Designing a minibinder against a glutathione transferase

A glutamate sat at the heart of this site, an acidic side chain flanked in the sequence by tyrosines. It belonged to the target, a glutathione transferase from Adineta steineri, and the binder facing it was a 65-residue miniprotein. Every structure and binding effect described here was computed, and none was measured in a laboratory.

The target sequence: MGKTPTEDAYIMMLCEQAHDFRLKTYEVFYGPEGTTKERRKNFADKVISEELKKFDDYFGKHKTKFAVGDHPTVADFQLYEYIDAGLAIDEEHTLINKLPNVKQFMKTIRELPRVGDYITKAHAQLPLNAKMAQFAGQVLEQK

The starting binder: MIEDFDFDEDLEEMLKLVEKRAKKATPESREMVEQLMRISKGYKGEPDSNKTMLRTMLLILHYPR

Computed backbone of the complex, before any changes:
């Protein structure tokens, strides 16, 4: 948890916002926006981009190394997981270049001791979504 | 049922991985996993809530501090 009641409130808020973002990605993973490459691209450019911009603005406004403070919290790992899933919808991998603070946040989590090696060597071996998903229900290909 | 959608063989393998890593969990990582479980109860019934929870647990459980 956070070190203060204010930090605890931010942790809960960020976890809820991450979940709200994940629910929007279901339009692609389990819904009609995932049925064609063109629909996935349009959804990424409009909806995913706009939602990730909100996280980018948050990270840019707050001067902490992690989402809430200078130590990882549960919010950091939930944000990483859900943002990573949302970025996978952008198959061209171009949105991240417009989101400098999100890009830095993802890098910070990947640079945590042992976590980065786990992500590269093992986490990519786990499917993002349930097997019924129209996209990423199986292990994502390398890039 | 949404619960039926969330069950697959990958969940069993992920649970085994979580169990192995949890034996080595620091107090800080254990606390974060407990927080995640409480948060995830609110997501019960979503298509992949269990898989996403386990994926996130594995990130936490690899963090040494």

In the starting model, the binder's third helix lay across that glutamate, the target's Glu81, and the nearby Phe77 and Tyr118. Its second helix met the target around Val74, and the loop between these helices reached the target's His19, Arg22 and Tyr26. In each round, a script made substitutions in the best design so far, which we will call the template.

Round 1. Flagging aspartate in place of Glu31 and isoleucine in place of Pro64: predicted binding was probably indistinguishable from the template's. Glu31 had only grazed the target's Met1, and the shorter aspartate found no lasting partner. Pro64 had rested on the target's Pro113 and Arg114, whereas isoleucine merely brushed Arg114. These peripheral contacts seemed to count for little, and the template stayed.

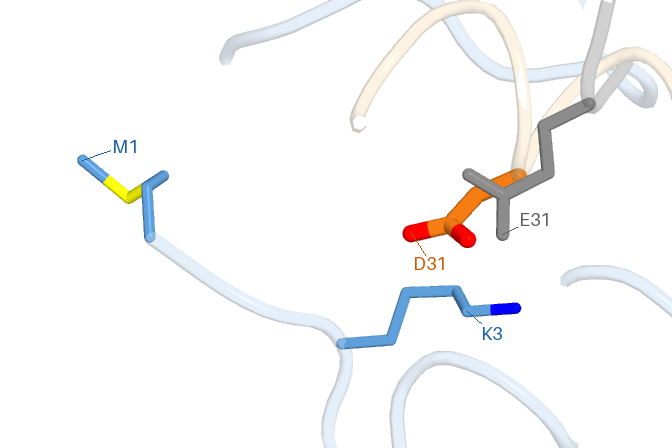
Aspartate in place of Glu31 near the target's Met1 and Lys3, with the old side chain gray, the new one orange and target residues blue. Throughout, dashed lines are the polar contacts of just the one model drawn; the discussion ignores those that don't recur across predictions.

Round 2. Here was the call for isoleucine in place of Met32, lysine in place of Gly42 and arginine in place of Tyr43: predicted binding was flat. Isoleucine kept the target's Val74 and Phe77 but lost Thr73, and position 42 made no stable contact either way. Arginine lay against the target's His19, as tyrosine had, and added hydrogen bonds to Gln78 and Tyr82. Gains and losses may have cancelled, and nothing was kept.

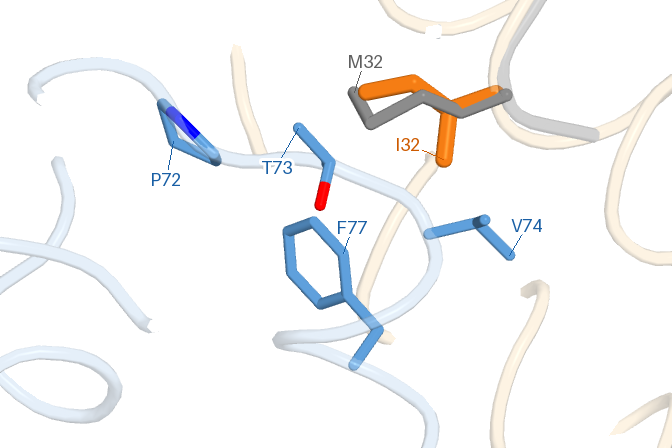
Isoleucine in place of Met32, with the target's Pro72, Thr73, Val74 and Phe77.

Round 3. As far as predicted binding went, valine in place of Ile39 with phenylalanine in place of Pro64 was neutral. Valine kept the target's Cys15 and also touched Met12. Phenylalanine gave up proline's contacts with the target's Pro113 and Arg114, while the backbone of binder residues 62 and 63 gained hydrogen bonds to Arg114. The binder's tail appeared adaptable, and the template stood.

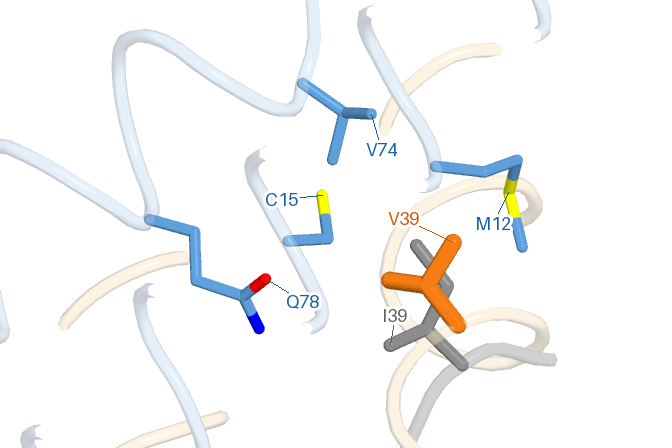
Valine in place of Ile39, with the target's Met12, Cys15, Val74 and Gln78.

Round 4. Flagging glutamine in place of Asp8 and methionine in place of Ile39: modelled affinity was probably no different. Glutamine lost aspartate's contact with the target's Lys131, while the longer methionine reached Val74 as well as Cys15. Position 39 thus seemed to accept hydrophobic side chains of several shapes. Neither substitution was carried forward.

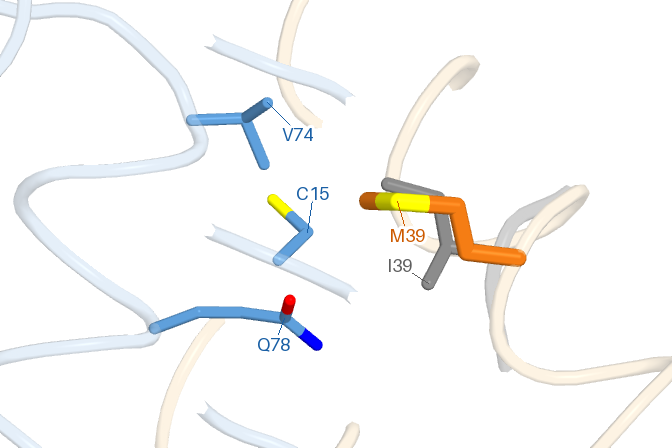
Methionine in place of Ile39, with the target's Cys15, Val74 and Gln78.

Round 5. The call for glutamine in place of Glu9 and methionine in place of His62 was that computed binding stayed level. Position 9 had no regular partner before or after. Methionine preserved histidine's contact with the target's Tyr118 and added Val115, a chemically reasonable pairing that brought no evident advantage. We stayed with the template.

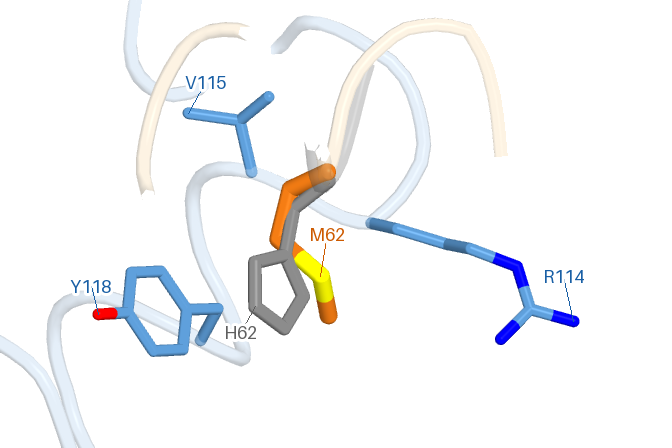
Methionine in place of His62, with the target's Arg114, Val115 and Tyr118.

Round 6. For predicted binding, isoleucine in place of Met32 with tyrosine in place of Arg55 was severely detrimental. The variant could not be reliably placed on the target, so we had no new contacts to read. Arg55 had formed a salt bridge with the target's Glu81 and hydrogen bonds to His123 and the backbone of His123 and Leu126. Tyrosine lacks both the charge and the array of donors for that job. Since Ile32 had appeared harmlessly in round 2, suspicion fell on Tyr55, although it was not tested alone. Both were discarded.

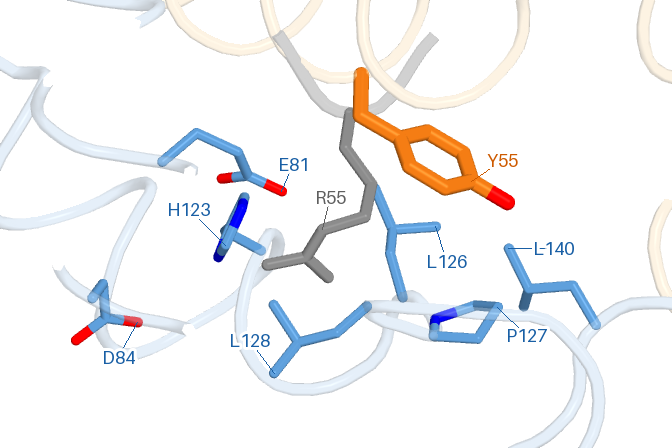
Tyrosine in place of Arg55, with target residues including Glu81, His123, Leu126 and Leu128.

Round 7. Flagging phenylalanine in place of Leu36 and glutamine in place of Arg65: binding was predicted to be tighter than the template's. Phenylalanine met the same target residues as leucine, Val74 and Gln78, and position 65 had no persistent contact in either form. Elsewhere, the binder's Tyr43 gained a hydrogen bond to the target's Gln78, and its Asp48 bonded to the backbone of the target's Asn129 and Ala130. The complex may have settled more favorably, but we could credit neither substitution individually. This became the template.

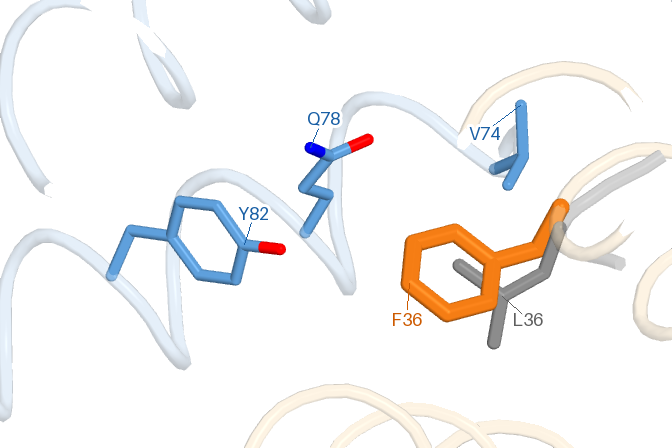
Phenylalanine in place of Leu36, with the target's Val74, Gln78 and Tyr82.

Round 8. Here was the call for arginine in place of Tyr43, on its own: predicted binding was down. Arginine retained tyrosine's contact with the target's His19 and its hydrogen bond to Gln78, and added a bond to Tyr82, so the local contacts did not explain the decline. Perhaps a flexible, charged chain cost more to hold there than a ring, a cost that other substitutions could have masked in round 2. Tyr43 stayed.

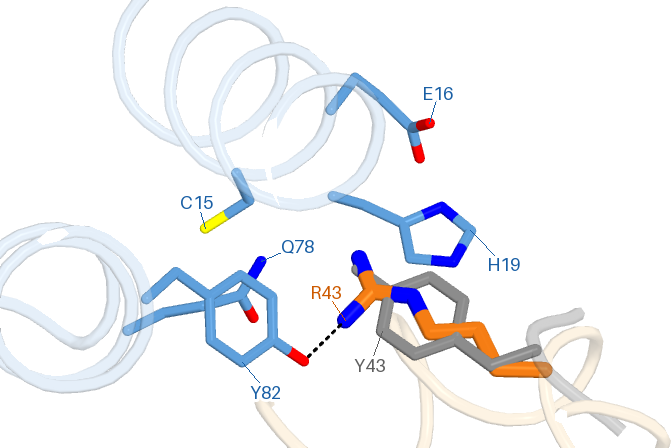
Arginine in place of Tyr43, with the target's Cys15, Glu16, His19, Gln78 and Tyr82.

Round 9. As far as modelled binding went, lysine in place of Phe7 with glutamate in place of Phe36 was neutral. Phe7 had just skimmed the target's Lys131, and lysine made no lasting contact. Glutamate lost the target's Val74 but hydrogen-bonded to Gln78. That suggested position 36, between a greasy and a polar neighbor, could work with either chemistry. The template was unchanged.

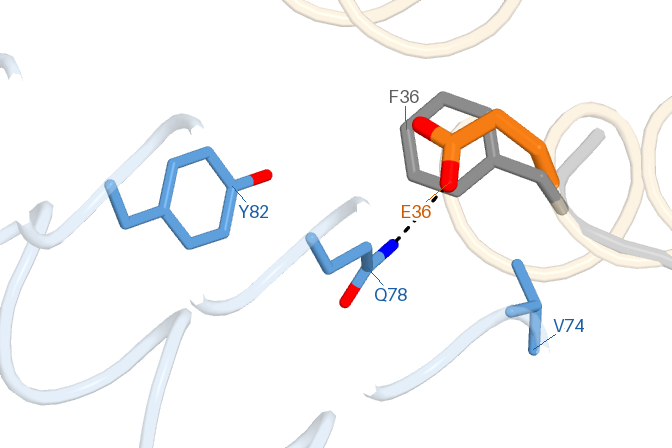
Glutamate in place of Phe36, with the target's Val74, Gln78 and Tyr82.

Round 10. Flagging leucine in place of Phe36, aspartate in place of Glu46 and leucine in place of Lys51: predicted binding was tighter. Leu36 restored the starting residue, still against the target's Val74 and Gln78. Aspartate kept the hydrogen bond to the target's His19 but shed the packing on His19 and Leu23. Lys51 had touched the target's Pro127 and Ala130 and bonded to the Asn129 backbone, whereas leucine simply leaned on Asn129. The binder's Arg55 gained a hydrogen bond to the target's Pro127 backbone. Removing a positive charge near the target's Lys131 may have helped, but nothing isolated the cause. All three entered the template.

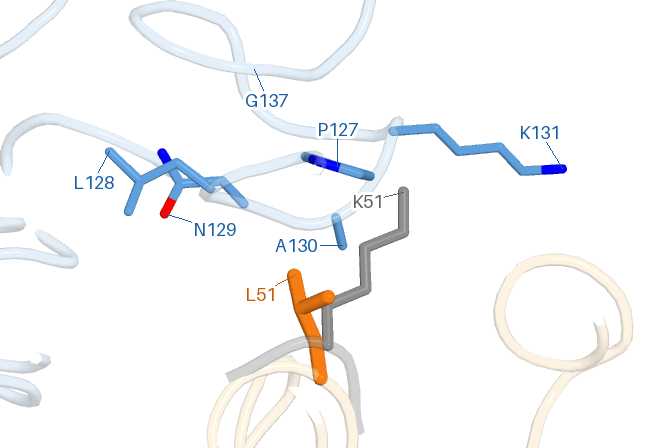
Leucine in place of Lys51, with target residues including Pro127, Leu128, Asn129, Ala130 and Lys131.

Round 11. The call for arginine in place of Tyr43, isoleucine in place of Leu51 and lysine in place of Arg55 was that expected binding fell. Arg43 stayed on the target's His19 and bonded to the Cys15 backbone, while isoleucine only grazed the Asn129 that leucine had leaned on. Lysine preserved the salt bridge to the target's Glu81 but lost hydrogen bonds to His123 and the Leu126 backbone. Charge alone may not replace arginine's branched head, though Arg43 had already been unfavorable by itself. None was kept.

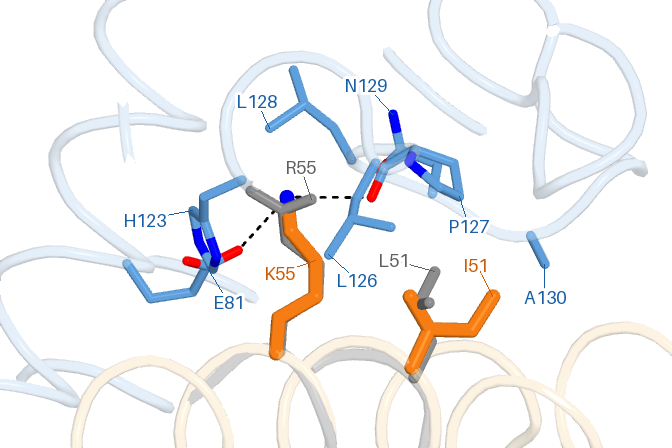
Lysine in place of Arg55 and isoleucine in place of Leu51, with the target's Glu81, His123 and Leu126 through Ala130.

Round 12. For computed binding, leucine in place of Tyr43 with phenylalanine in place of Leu51 was detrimental. Leucine kept the target's His19 and added Glu16, and phenylalanine spread from the target's Asn129 onto Pro127 and Ala130. Wider contact therefore did not account for the result. Leucine lacks tyrosine's ring and hydroxyl, and phenylalanine may have been too bulky, but we could not separate these possibilities. The template remained.

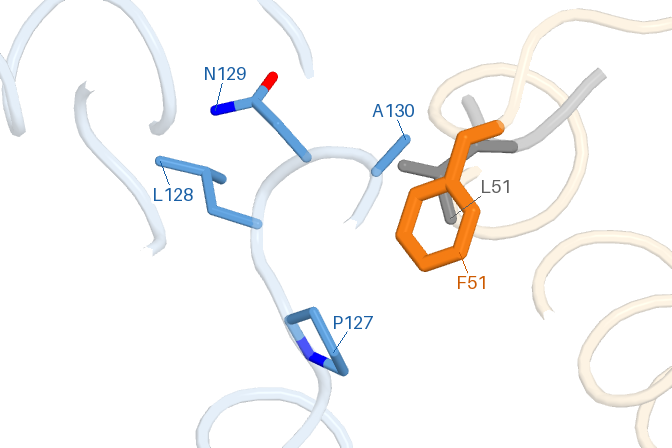
Phenylalanine in place of Leu51, with the target's Pro127, Leu128, Asn129 and Ala130.

Round 13. Flagging valine in place of Asp46 and histidine in place of Tyr63: the model put binding looser than the template's. Valine traded the hydrogen bond with the target's His19 for contact with Tyr26. Tyr63 had occupied a hydrophobic patch formed by the target's Pro72, Phe77, Leu112, Pro113 and Val115, and the smaller, more polar histidine lost both prolines. Either loss could have been responsible, and both substitutions were dropped.

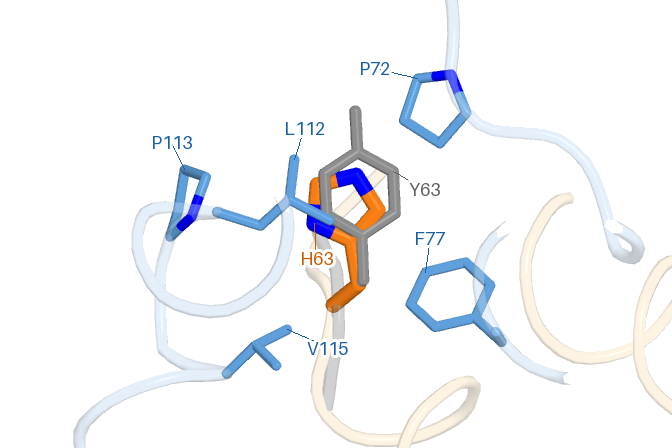
Histidine in place of Tyr63, with the target's Pro72, Phe77, Leu112, Pro113 and Val115.

Round 14. Here was the call for tryptophan in place of Tyr63: predicted binding was up. Tryptophan held the target's Pro72, Phe77, Leu112 and Val115, though not Pro113, and the binder's Tyr43 recovered its hydrogen bond to the target's Gln78. The larger ring presumably covered the hydrophobic patch more fully, which would also fit histidine's showing. With only one substitution made, the credit was clear, and Trp63 joined the template.

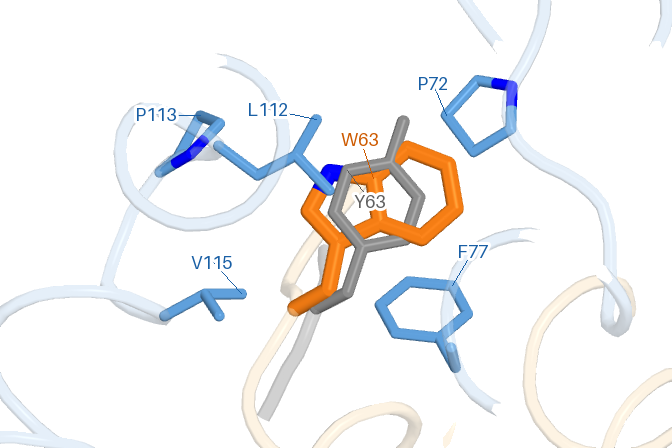
Tryptophan in place of Tyr63, with the target's Pro72, Phe77, Leu112, Pro113 and Val115.

Round 15. As far as predicted binding went, methionine in place of Thr52 with glycine in place of Leu58 was strongly detrimental. Threonine had touched the target's Tyr82, and methionine extended to Arg22 and Glu81, both salt-bridge partners of the binder. Glycine nearly abolished leucine's contact with the target's Tyr118, and glycine also tends to destabilize helices. Crowding, lost packing or a looser third helix could each have contributed. Neither was retained.

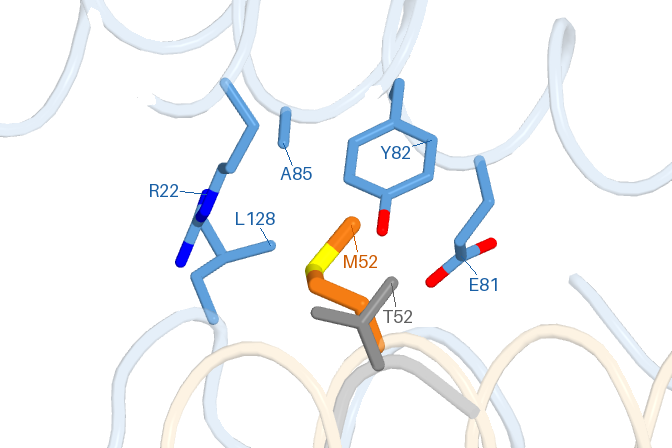
Methionine in place of Thr52, with the target's Arg22, Glu81, Tyr82, Ala85 and Leu128.

Round 16. Flagging methionine in place of Thr52 and glutamine in place of Thr56: predicted binding was looser. Methionine again reached past the target's Tyr82 to Arg22. Glutamine left the target's Phe77, touched Glu81 and hydrogen-bonded to Gln78 and Tyr82. Meanwhile, the binder's Tyr43 and Asp46 lost their bonds to the target's Gln78 and His19. Longer side chains here may have disturbed the surrounding fit, and the template stood.

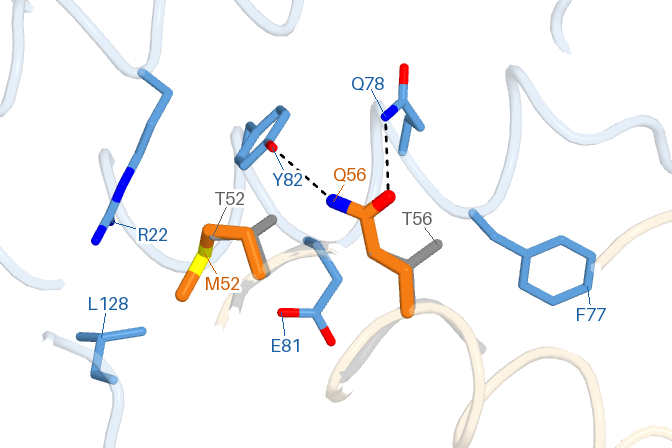
Glutamine in place of Thr56 and methionine in place of Thr52, with target residues including Arg22, Phe77, Gln78, Glu81 and Tyr82.

Round 17. The call for glutamine in place of Thr56, alone, was that modelled binding dropped sharply. It again exchanged contact with the target's Phe77 for hydrogen bonds to Gln78 and Tyr82, and the binder's Tyr43 again lost Gln78. We could infer that compact threonine fitted this central position better than a long amide. Met52 had apparently softened the damage in round 16, for reasons the contacts left unclear. Thr56 stayed.

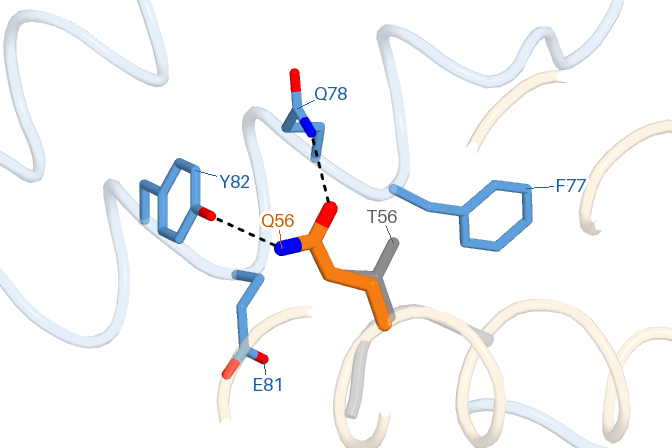
Glutamine in place of Thr56, with the target's Phe77, Gln78, Glu81 and Tyr82.

Round 18. For expected binding, phenylalanine in place of Glu31 was detrimental. The ring settled on the target's Met1, which glutamate had only brushed. Farther off, the binder's Asp10 lost its salt bridge to the target's Lys131, and its Met14 lost the target's Leu126 and Pro127. A contact at the rim may have come at the expense of the first helix's position. The substitution was not kept.

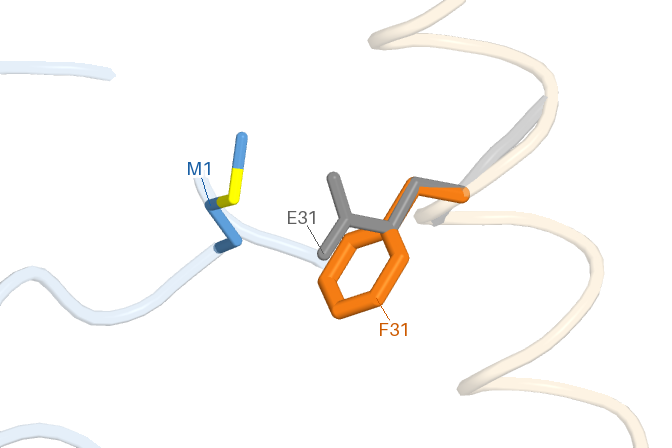
Phenylalanine in place of Glu31, with the target's Met1.

The best design overall was the template from round 14: MIEDFDFDEDLEEMLKLVEKRAKKATPESREMVEQLMRISKGYKGDPDSNLTMLRTMLLILHWPQ

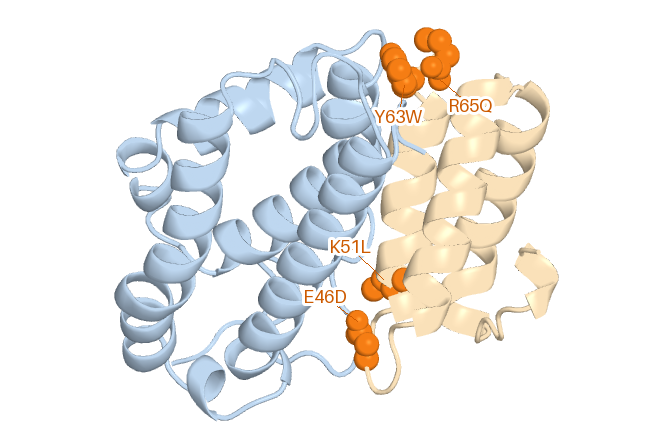
The whole final complex, with the target pale blue, the binder pale orange and side chains that differ from the start as orange spheres.

This design carried Asp46, Leu51, Trp63 and Gln65, with position 36 back at leucine. It was predicted to bind far better than the starting binder, through a confidently modelled interface.

So what did this target want? The predictions favored arginine at binder position 55, pairing with the target's Glu81 and bonding to His123 and the adjoining backbone. They favored compact threonine at 56, beside the target's Phe77, and a large aromatic at 63, with tryptophan the best tried. In the binder's loop, they favored tyrosine at 43 against the target's His19. The best model also had an acid at 46 bonding to that histidine, threonine at 52, and leucines at 51 and 58, though none of these was tested alone. The binder's Asp48, paired with the target's Arg22, and its Leu59 and Ile60, on the aromatic surface, were never varied.

Binder positions 36, 39, 62 and 64 appeared more forgiving. The predictions argued against arginine at 43, glutamine at 56 and phenylalanine at 31 and, less directly, against replacing Arg55 or putting glycine at 58. Above all, they favored preserving the central polar network and covering the hydrophobic patch over adding contacts for their own sake.